Interviewer: The target is a DprA winged helix domain-containing protein from Luteitalea sp., possibly just one domain of it.

Target sequence: MPLHPKLQTEEGRDTMKLSGKPMRARTVGAMRPEEDLIVRMKNEFLEMPGLKLTCRQAQRLFGLDSETCTRLLGRLVELRFLLKRPDGTYLLAQ

Starting minibinder, 83 residues: QSKKLFFSSKMMARVLKKIKELKKMGKKNVDKALEYYEIAKKYVEAGGKTDISEEVVMEAMQKAINFVLDNEEEEEEKKKKNN

The two are predicted to dock like this:
Amino acid sequence: MPLHPKLQTEEGRDTMKLSGKPMRARTVGAMRPEEDLIVRMKNEFLEMPGLKLTCRQAQRLFGLDSETCTRLLGRLVELRFLLKRPDGTYLLAQ
Amino acid sequence: QSKKLFFSSKMMARVLKKIKELKKMGKKNVDKALEYYEIAKKYVEAGGKTDISEEVVMEAMQKAINFVLDNEEEEEEKKKKNN
Repeated sequence: MPLHPKLQTEEGRDTMKLSGKPMRARTVGAMRPEEDLIVRMKNEFLEMPGLKLTCRQAQRLFGLDSETCTRLLGRLVELRFLLKRPDGTYLLAQ
Repeated sequence: QSKKLFFSSKMMARVLKKIKELKKMGKKNVDKALEYYEIAKKYVEAGGKTDISEEVVMEAMQKAINFVLDNEEEEEEKKKKNN
């Protein structure tokens, strides 16, 4: 049975997306913009192995507010994709 | 064997563009950041066949990136005040 998605309640507009693809209409139900941001964040670290960023630098690189960036970086550390150094920088966990 | 040090051309172009913009704005230390960027660019152009160690090259590129990202906050703050 086809679903009738609520287009007007979706906040995934193209202007909110990073320089990647429009993501607002991916699946039935709400597609979290954070999933797209996590993919972009992963790709940036993978494009330059050894890259180290503070949370503040990551906020600027990805265009994120402090709360969102802190949460997403923490998620990537929990997934063992990144590690957080004692000086507050994040880099690939390897 | 495996090369762990590389820089995508997209990232290299992005960093250079930002350094040039900050230079036009008269930011301090921009010439130093450009020197660091040029070290990484020469490494890439030589296909990694330079006398410069990969650690020095990575450190140089990191310093150029830090300069760009640290100065982006200052740039936005000035726009708020002047608008």

Where is the site?

Designer: On the target, a loop carrying Met48, Gly50, Leu51 and Lys52 lies between two helical stretches. One presents the acidic Glu44 and Glu47, the other Arg56, Gln57, Arg60 and Leu61. The binder meets this surface with its first and third helices. All structures and substitution effects here come from computational prediction, not measurement.

Interviewer: Does L69D make this a better binder?

Designer: No, a far worse one is predicted. The binder's Leu69, in helix 3, rests against the target's Gln57 and Leu61, and with aspartate the binder cannot be placed reliably. Burying a charge beside a leucine is probably costly.

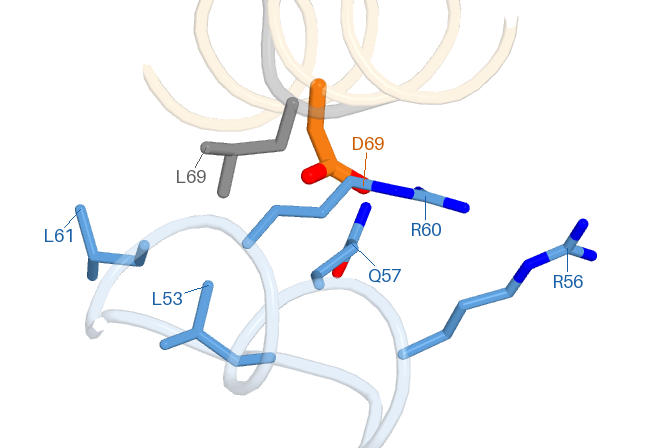
L69D overlaid on the earlier pose, with the old side chain gray, the new one orange, and target residues including Gln57, Arg60 and Leu61 blue. Throughout, dashed lines are the polar contacts of just the one model drawn; the description keeps to bonds found in a majority of the models.

Interviewer: Does F6Y with L69I give better affinity than the current lead has?

Designer: No, poorer predicted affinity, and an uncertain pose. The binder's Phe6, in helix 1, lies against the target's Glu47 and Pro49. Tyrosine adds a hydroxyl there, while isoleucine moves the branch at position 69 nearer the backbone. Either could disturb the fit.

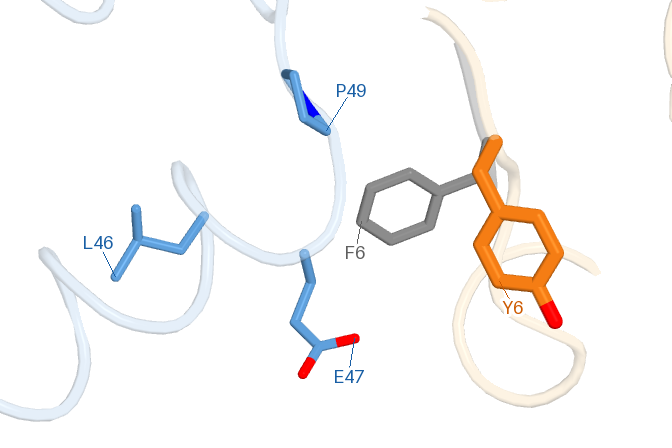
F6Y on the earlier pose, beside target Leu46, Glu47 and Pro49.

Interviewer: What verdict would you give Q62H with E73K?

Designer: Very unfavourable; modelled binding falls sharply, with no dependable pose. The binder's Gln62 hydrogen-bonds to the backbone of target Lys52, and its Glu73 forms salt bridges with target Arg56 and Arg60. Histidine may miss that bond and lysine may repel the arginines, but this mutant cannot separate the two.

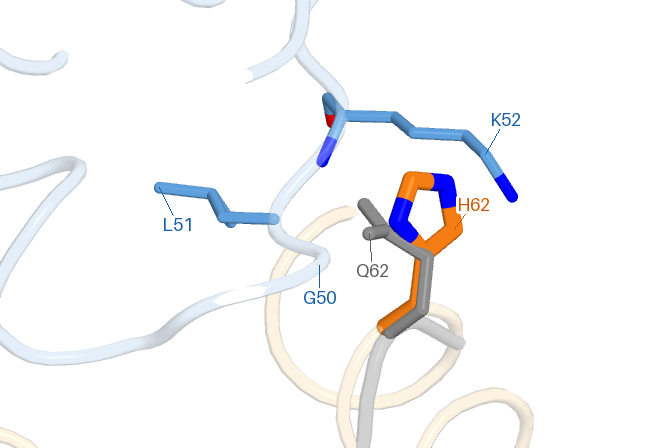
Q62H on the earlier pose, beside target Gly50, Leu51 and Lys52.

Interviewer: Were the binder to carry K4D and D70P, how would it fare?

Designer: It is expected to fare far worse than the current lead, and its placement is unresolved. The binder's Lys4 only grazes target Pro49, whereas its Asp70 hydrogen-bonds to target Gln57. Proline would remove that bond and could distort helix 3, although K4D may contribute too.

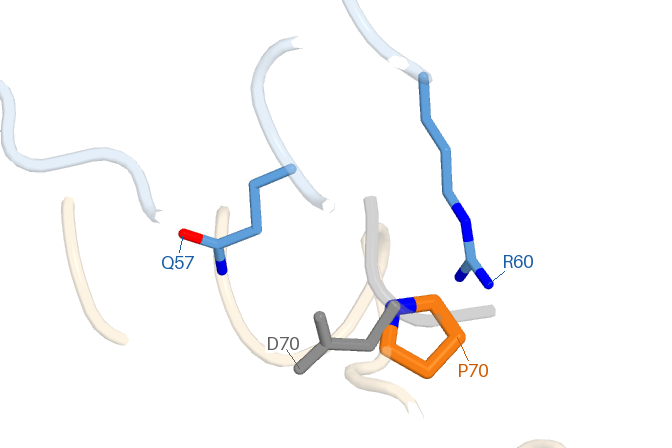
D70P with target Gln57 and Arg60.

Interviewer: How does Q62M with N66S change affinity?

Designer: It is predicted to lower it greatly, leaving no convincing complex. Methionine cannot reproduce the side-chain hydrogen bond from binder Gln62 to the target's Lys52 backbone. The binder's Asn66 bonds to target Gln57, and serine offers less reach, so two polar attachments may suffer together.

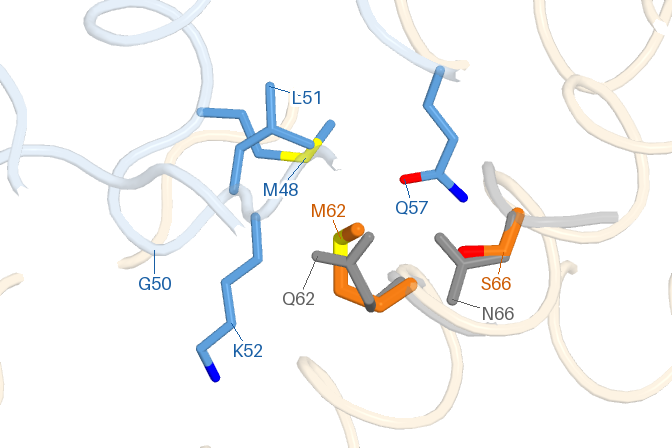
Q62M and N66S on the earlier pose, near target Met48, Lys52 and Gln57.

Interviewer: Does I65R make a better binder?

Designer: No, a much worse one in the prediction. The binder's Ile65 nestles against the target's Met48 and Leu51, and with arginine no trustworthy pose emerges. That greasy patch probably cannot accommodate a long, charged side chain.

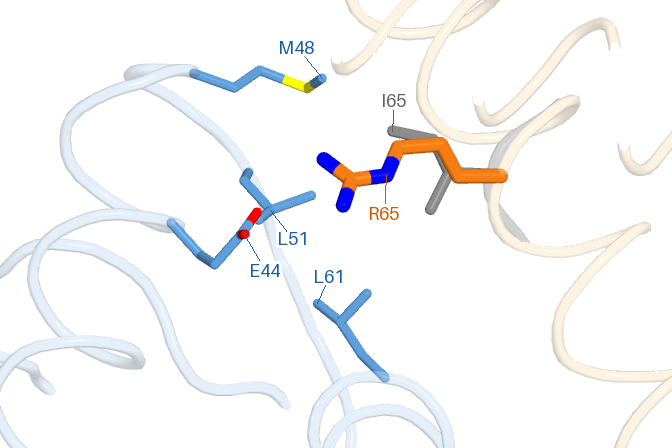
I65R on the earlier pose, among target Glu44, Met48, Leu51 and Leu61.

Interviewer: Does N66S alone give better affinity than the current lead?

Designer: No, poorer computed affinity. The binder's Ser66 still hydrogen-bonds to target Gln57, so the contacts don't explain the loss. The drop is smaller than when Q62M accompanies it, suggesting that Q62M adds harm of its own.

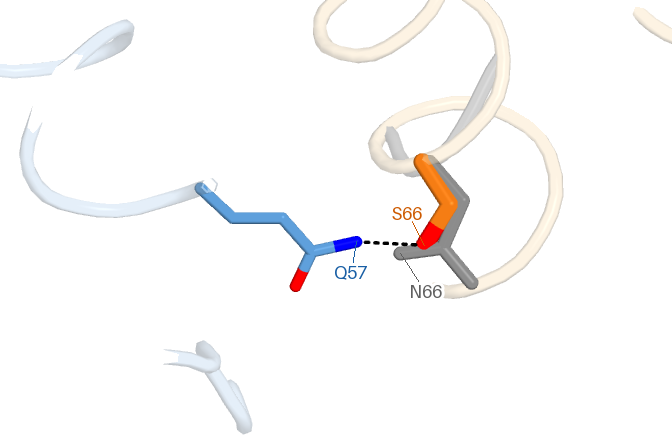
N66S beside target Gln57, with the old binder laid onto the new pose.

Interviewer: What is your verdict on Q62N?

Designer: Unfavourable; predicted binding goes down. The binder's Asn62 keeps both the backbone bond and the contact with target Lys52. Elsewhere, binder Glu59 gains a salt bridge to that lysine and binder Glu73 settles against target Arg56, but binder Asn66 now touches target Gln57 without hydrogen-bonding. The shorter amide may keep its own bond at a neighbour's expense.

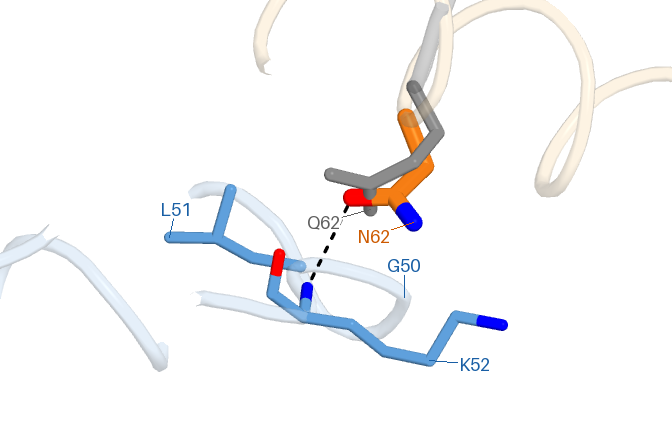
Q62N with target Gly50, Leu51 and Lys52.

Interviewer: How would a mutant carrying D70M and E73W fare?

Designer: Far worse than the current lead, by prediction, with no clear docking arrangement. Both binder acids become hydrophobic, giving up the groups that bond to the target's Gln57, Arg56 and Arg60. That seems a poor match for such a polar patch, though neither substitution is isolated.

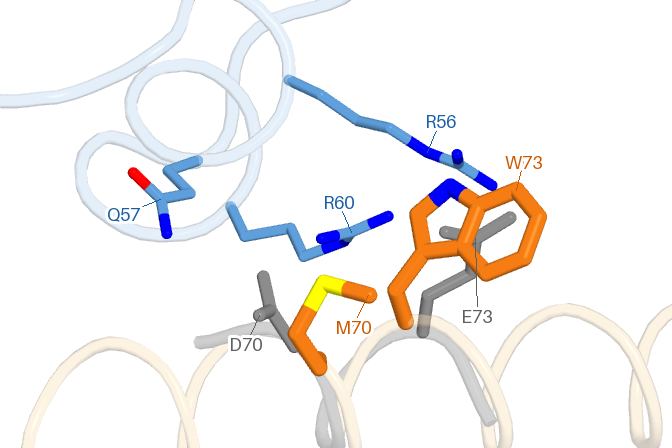
D70M and E73W on the earlier pose, facing target Arg56, Gln57 and Arg60.

Interviewer: How does E72S change affinity?

Designer: It is predicted to raise it, and this mutant replaces the starting design as the current lead. The binder's Glu72 leans on target Arg60 without forming a salt bridge, while serine makes no consistent contact. Trimming it may give the arginine room, but the contacts alone don't account for the gain.

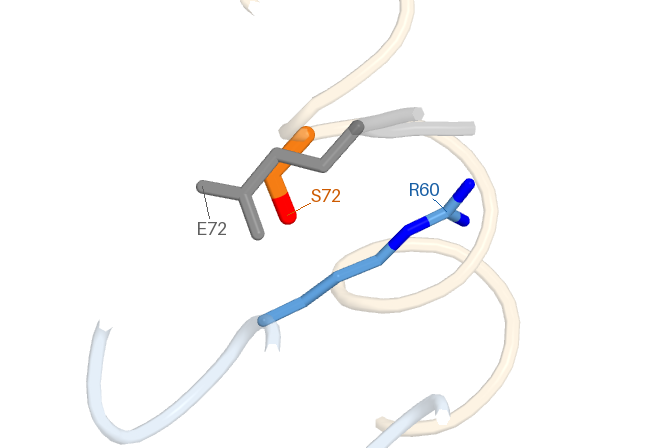
E72S with target Arg60.

Interviewer: Do K4Y and F7L make this a better binder?

Designer: No, it's about the same in the prediction, so neither is kept. The binder's Tyr4 merely brushes target Pro49, and its Leu7 sits against target Met48 as phenylalanine does. That contact apparently doesn't require an aromatic ring.

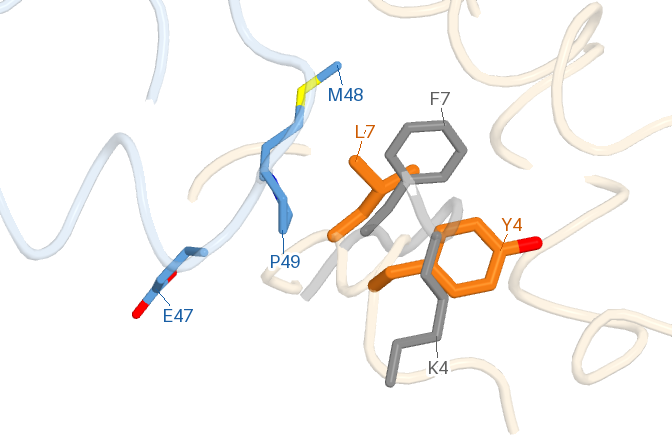
K4Y and F7L with target Glu47, Met48 and Pro49.

Interviewer: Does I65R with E73F give better affinity than the current lead?

Designer: No, far poorer modelled affinity, and no reliable pose. Binder position 65 again brings charge to the target's Met48 and Leu51, while phenylalanine replaces the acid lying against target Arg60. I65R does comparable damage alone, so this says little about E73F.

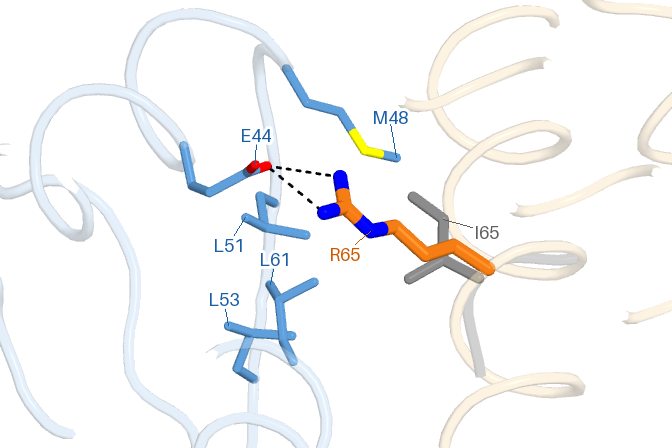
I65R among target Met48, Leu51, Leu53 and Leu61.

Interviewer: What verdict would you give D70Y?

Designer: Strongly unfavourable; expected binding drops steeply, and the binder's position becomes uncertain. In the current lead, Asp70 hydrogen-bonds to target Gln57 and, through its backbone, to target Arg60. A bulky ring probably cannot fit that compact polar arrangement.

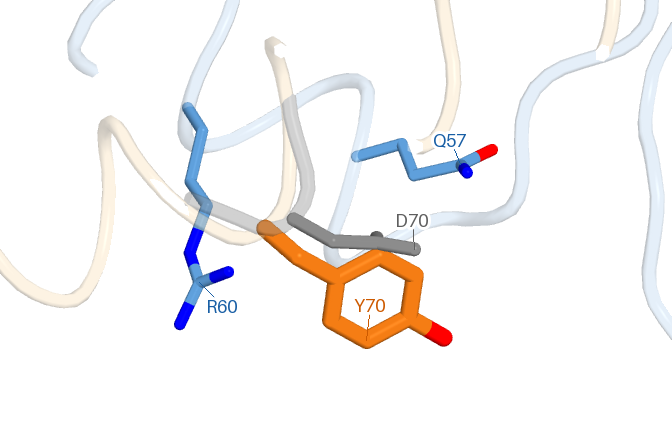
D70Y on the earlier pose, beside target Gln57 and Arg60.

Interviewer: Were the binder to carry F7A and N66Q, how would it fare?

Designer: Much worse than the current lead is the prediction, with the complex poorly defined. Alanine removes most of the binder side chain that meets target Met48, and glutamine lengthens the amide that bonds to target Gln57. Lost packing, a misplaced amide or both could be responsible.

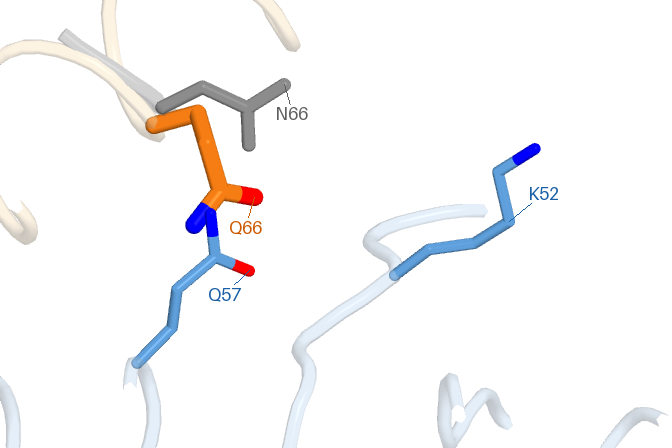
N66Q on the earlier pose, near target Lys52 and Gln57.

Interviewer: How does L69F with E73W change affinity?

Designer: It lowers the computed affinity. The binder's Phe69 contacts the target's Gln57, Arg60 and Leu61 but lacks leucine's backbone bond to that arginine, and its Trp73 finds no lasting partner. The pose shifts. Binder Phe6 and Ser8 gain hydrogen bonds to target Glu47 and Glu44, respectively, while binder Lys10 approaches the like-charged target Arg40. Binder Arg14 loses its salt bridge to target Glu44, and binder Met61 and Ile65 leave target Met48. The added bulk may be levering distant contacts apart.

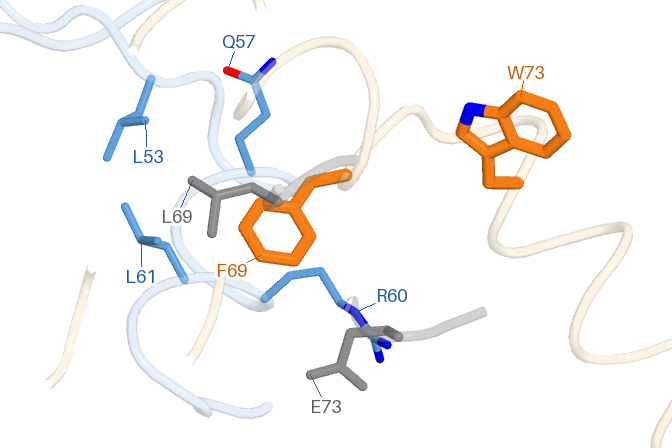
L69F and E73W with target Leu53, Gln57, Arg60 and Leu61.

Interviewer: Do M58Q and K80A make a better binder?

Designer: Yes, they are predicted to, and both join E72S in the current lead. The binder's Gln58 preserves methionine's contacts with target Met48 and Gly50 and adds a hydrogen bond to that glycine's backbone. Binder position 80 has no regular target contact before or after. The new bond is a plausible explanation, but neither substitution is tested alone.

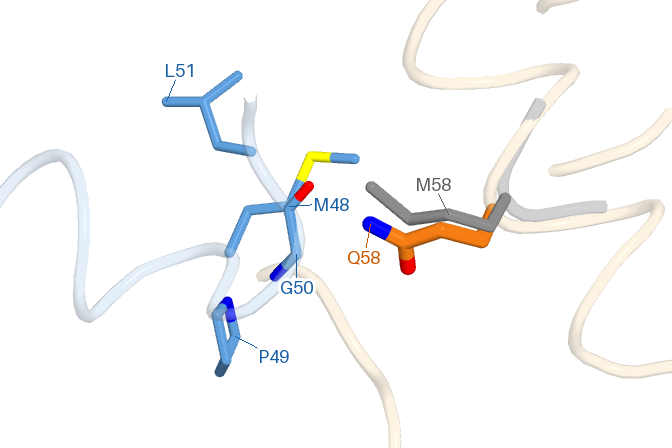
M58Q with target Met48, Pro49, Gly50 and Leu51.

Interviewer: Does Q62Y give better affinity than the current lead?

Designer: No, far poorer predicted affinity, without a credible pose. The binder's Gln62 lies along target Lys52 and bonds to its backbone. Tyrosine can hydrogen-bond too, but its rigid ring probably puts the hydroxyl out of position. Since even asparagine falls short, both length and shape seem to matter.

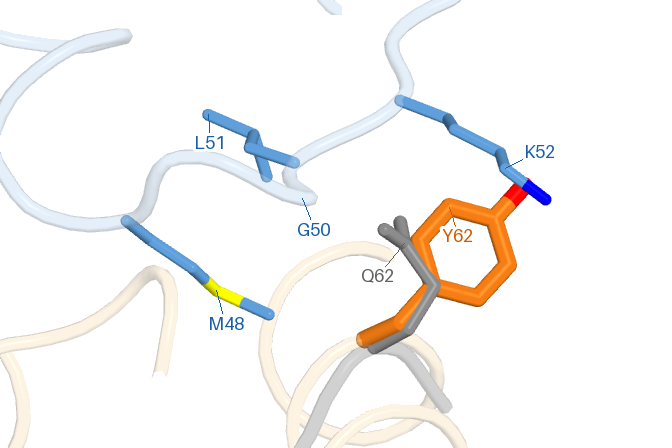
Q62Y on the earlier pose, near target Gly50, Leu51 and Lys52.

Interviewer: What is your verdict on S8L?

Designer: Favourable; modelled binding goes up, and the current lead takes it on. The binder's Ser8 makes backbone and side-chain hydrogen bonds with target Glu47, whereas leucine just skims target Met48. Binder Phe7 switches from target Met48 to Glu47, and binder Lys10 gains a salt bridge with that glutamate. Target Arg60 gains contact with binder Leu69 but loses its bond to the backbone of binder Asp70. The benefit may come from this rearrangement, or from leucine's greater preference for helices.

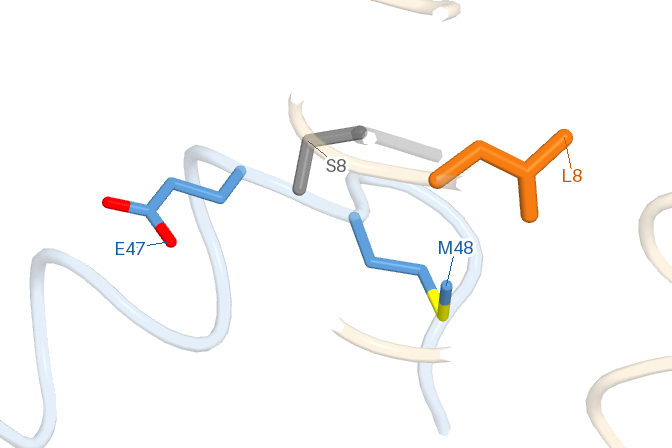
S8L with target Glu47 and Met48.

Interviewer: How would the binder fare with M11Y?

Designer: It is expected to be on par with the current lead, so methionine stays. The binder's Tyr11 retains the contact with target Met48 and also touches and hydrogen-bonds to target Glu44, while binder Asp70 regains its backbone bond. However, binder Lys10 loses its salt bridge, and binder Glu73 and Glu76 lose packing against target Arg56 and Arg60, respectively. The gains and losses may cancel.

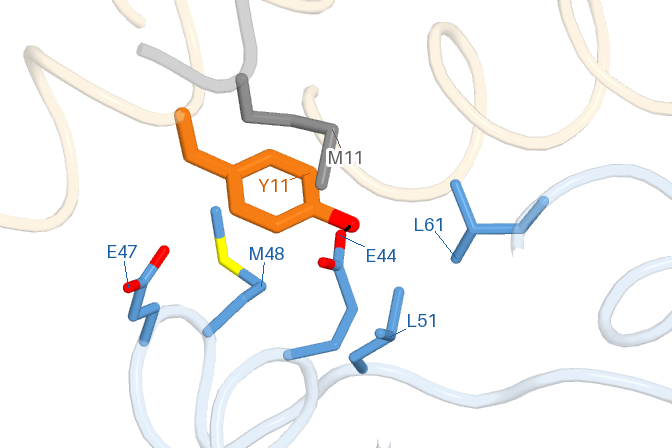
M11Y with target Glu44, Glu47, Met48 and Leu51.

Interviewer: Which design comes out best overall?

Designer: The one carrying S8L, M58Q, E72S and K80A. It is predicted to bind far better than the starting design, with a confidently modelled interface.

Its sequence: QSKKLFFLSKMMARVLKKIKELKKMGKKNVDKALEYYEIAKKYVEAGGKTDISEEVVQEAMQKAINFVLDNSEEEEEKKAKNN

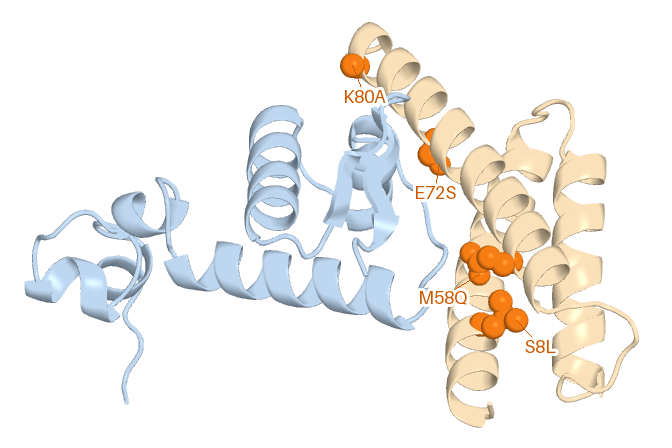
The whole final complex, with the target pale blue, the binder pale orange, and side chains that differ from the start as orange spheres.

Interviewer: What does this target want from a binder?

Designer: Along binder helix 3, the predictions favour aliphatic side chains beside polar ones of just the right reach. Binder Ile65 covers target Leu51, and binder Leu69 meets target Gln57, Arg60 and Leu61. Binder Gln62 bonds to the target's Lys52 backbone, while binder Asn66 and Asp70 both hold target Gln57. Glutamine fits at binder position 58 beside target Gly50, although its hydrogen bond does not persist in the final model.

At the edges, the favoured design has complementary charges. Binder Lys10 and Arg14 pair with target Glu47 and Glu44, and binder Glu73 and Glu76 with target Arg56 and Arg60. A small serine is preferred at binder position 72, whose backbone bonds to target Arg60 in the final model. Helix 1 looks more adaptable, preferring leucine to serine at 8 and tolerating leucine at 7 or tyrosine at 11.

The predictions argue against charge at binder positions 65 and 69, aromatic bulk at 62 and 70, and shorter side chains at 62 and 66. Proline within helix 3 and loss of the acid at 73 also look best avoided, though that evidence comes only from paired substitutions.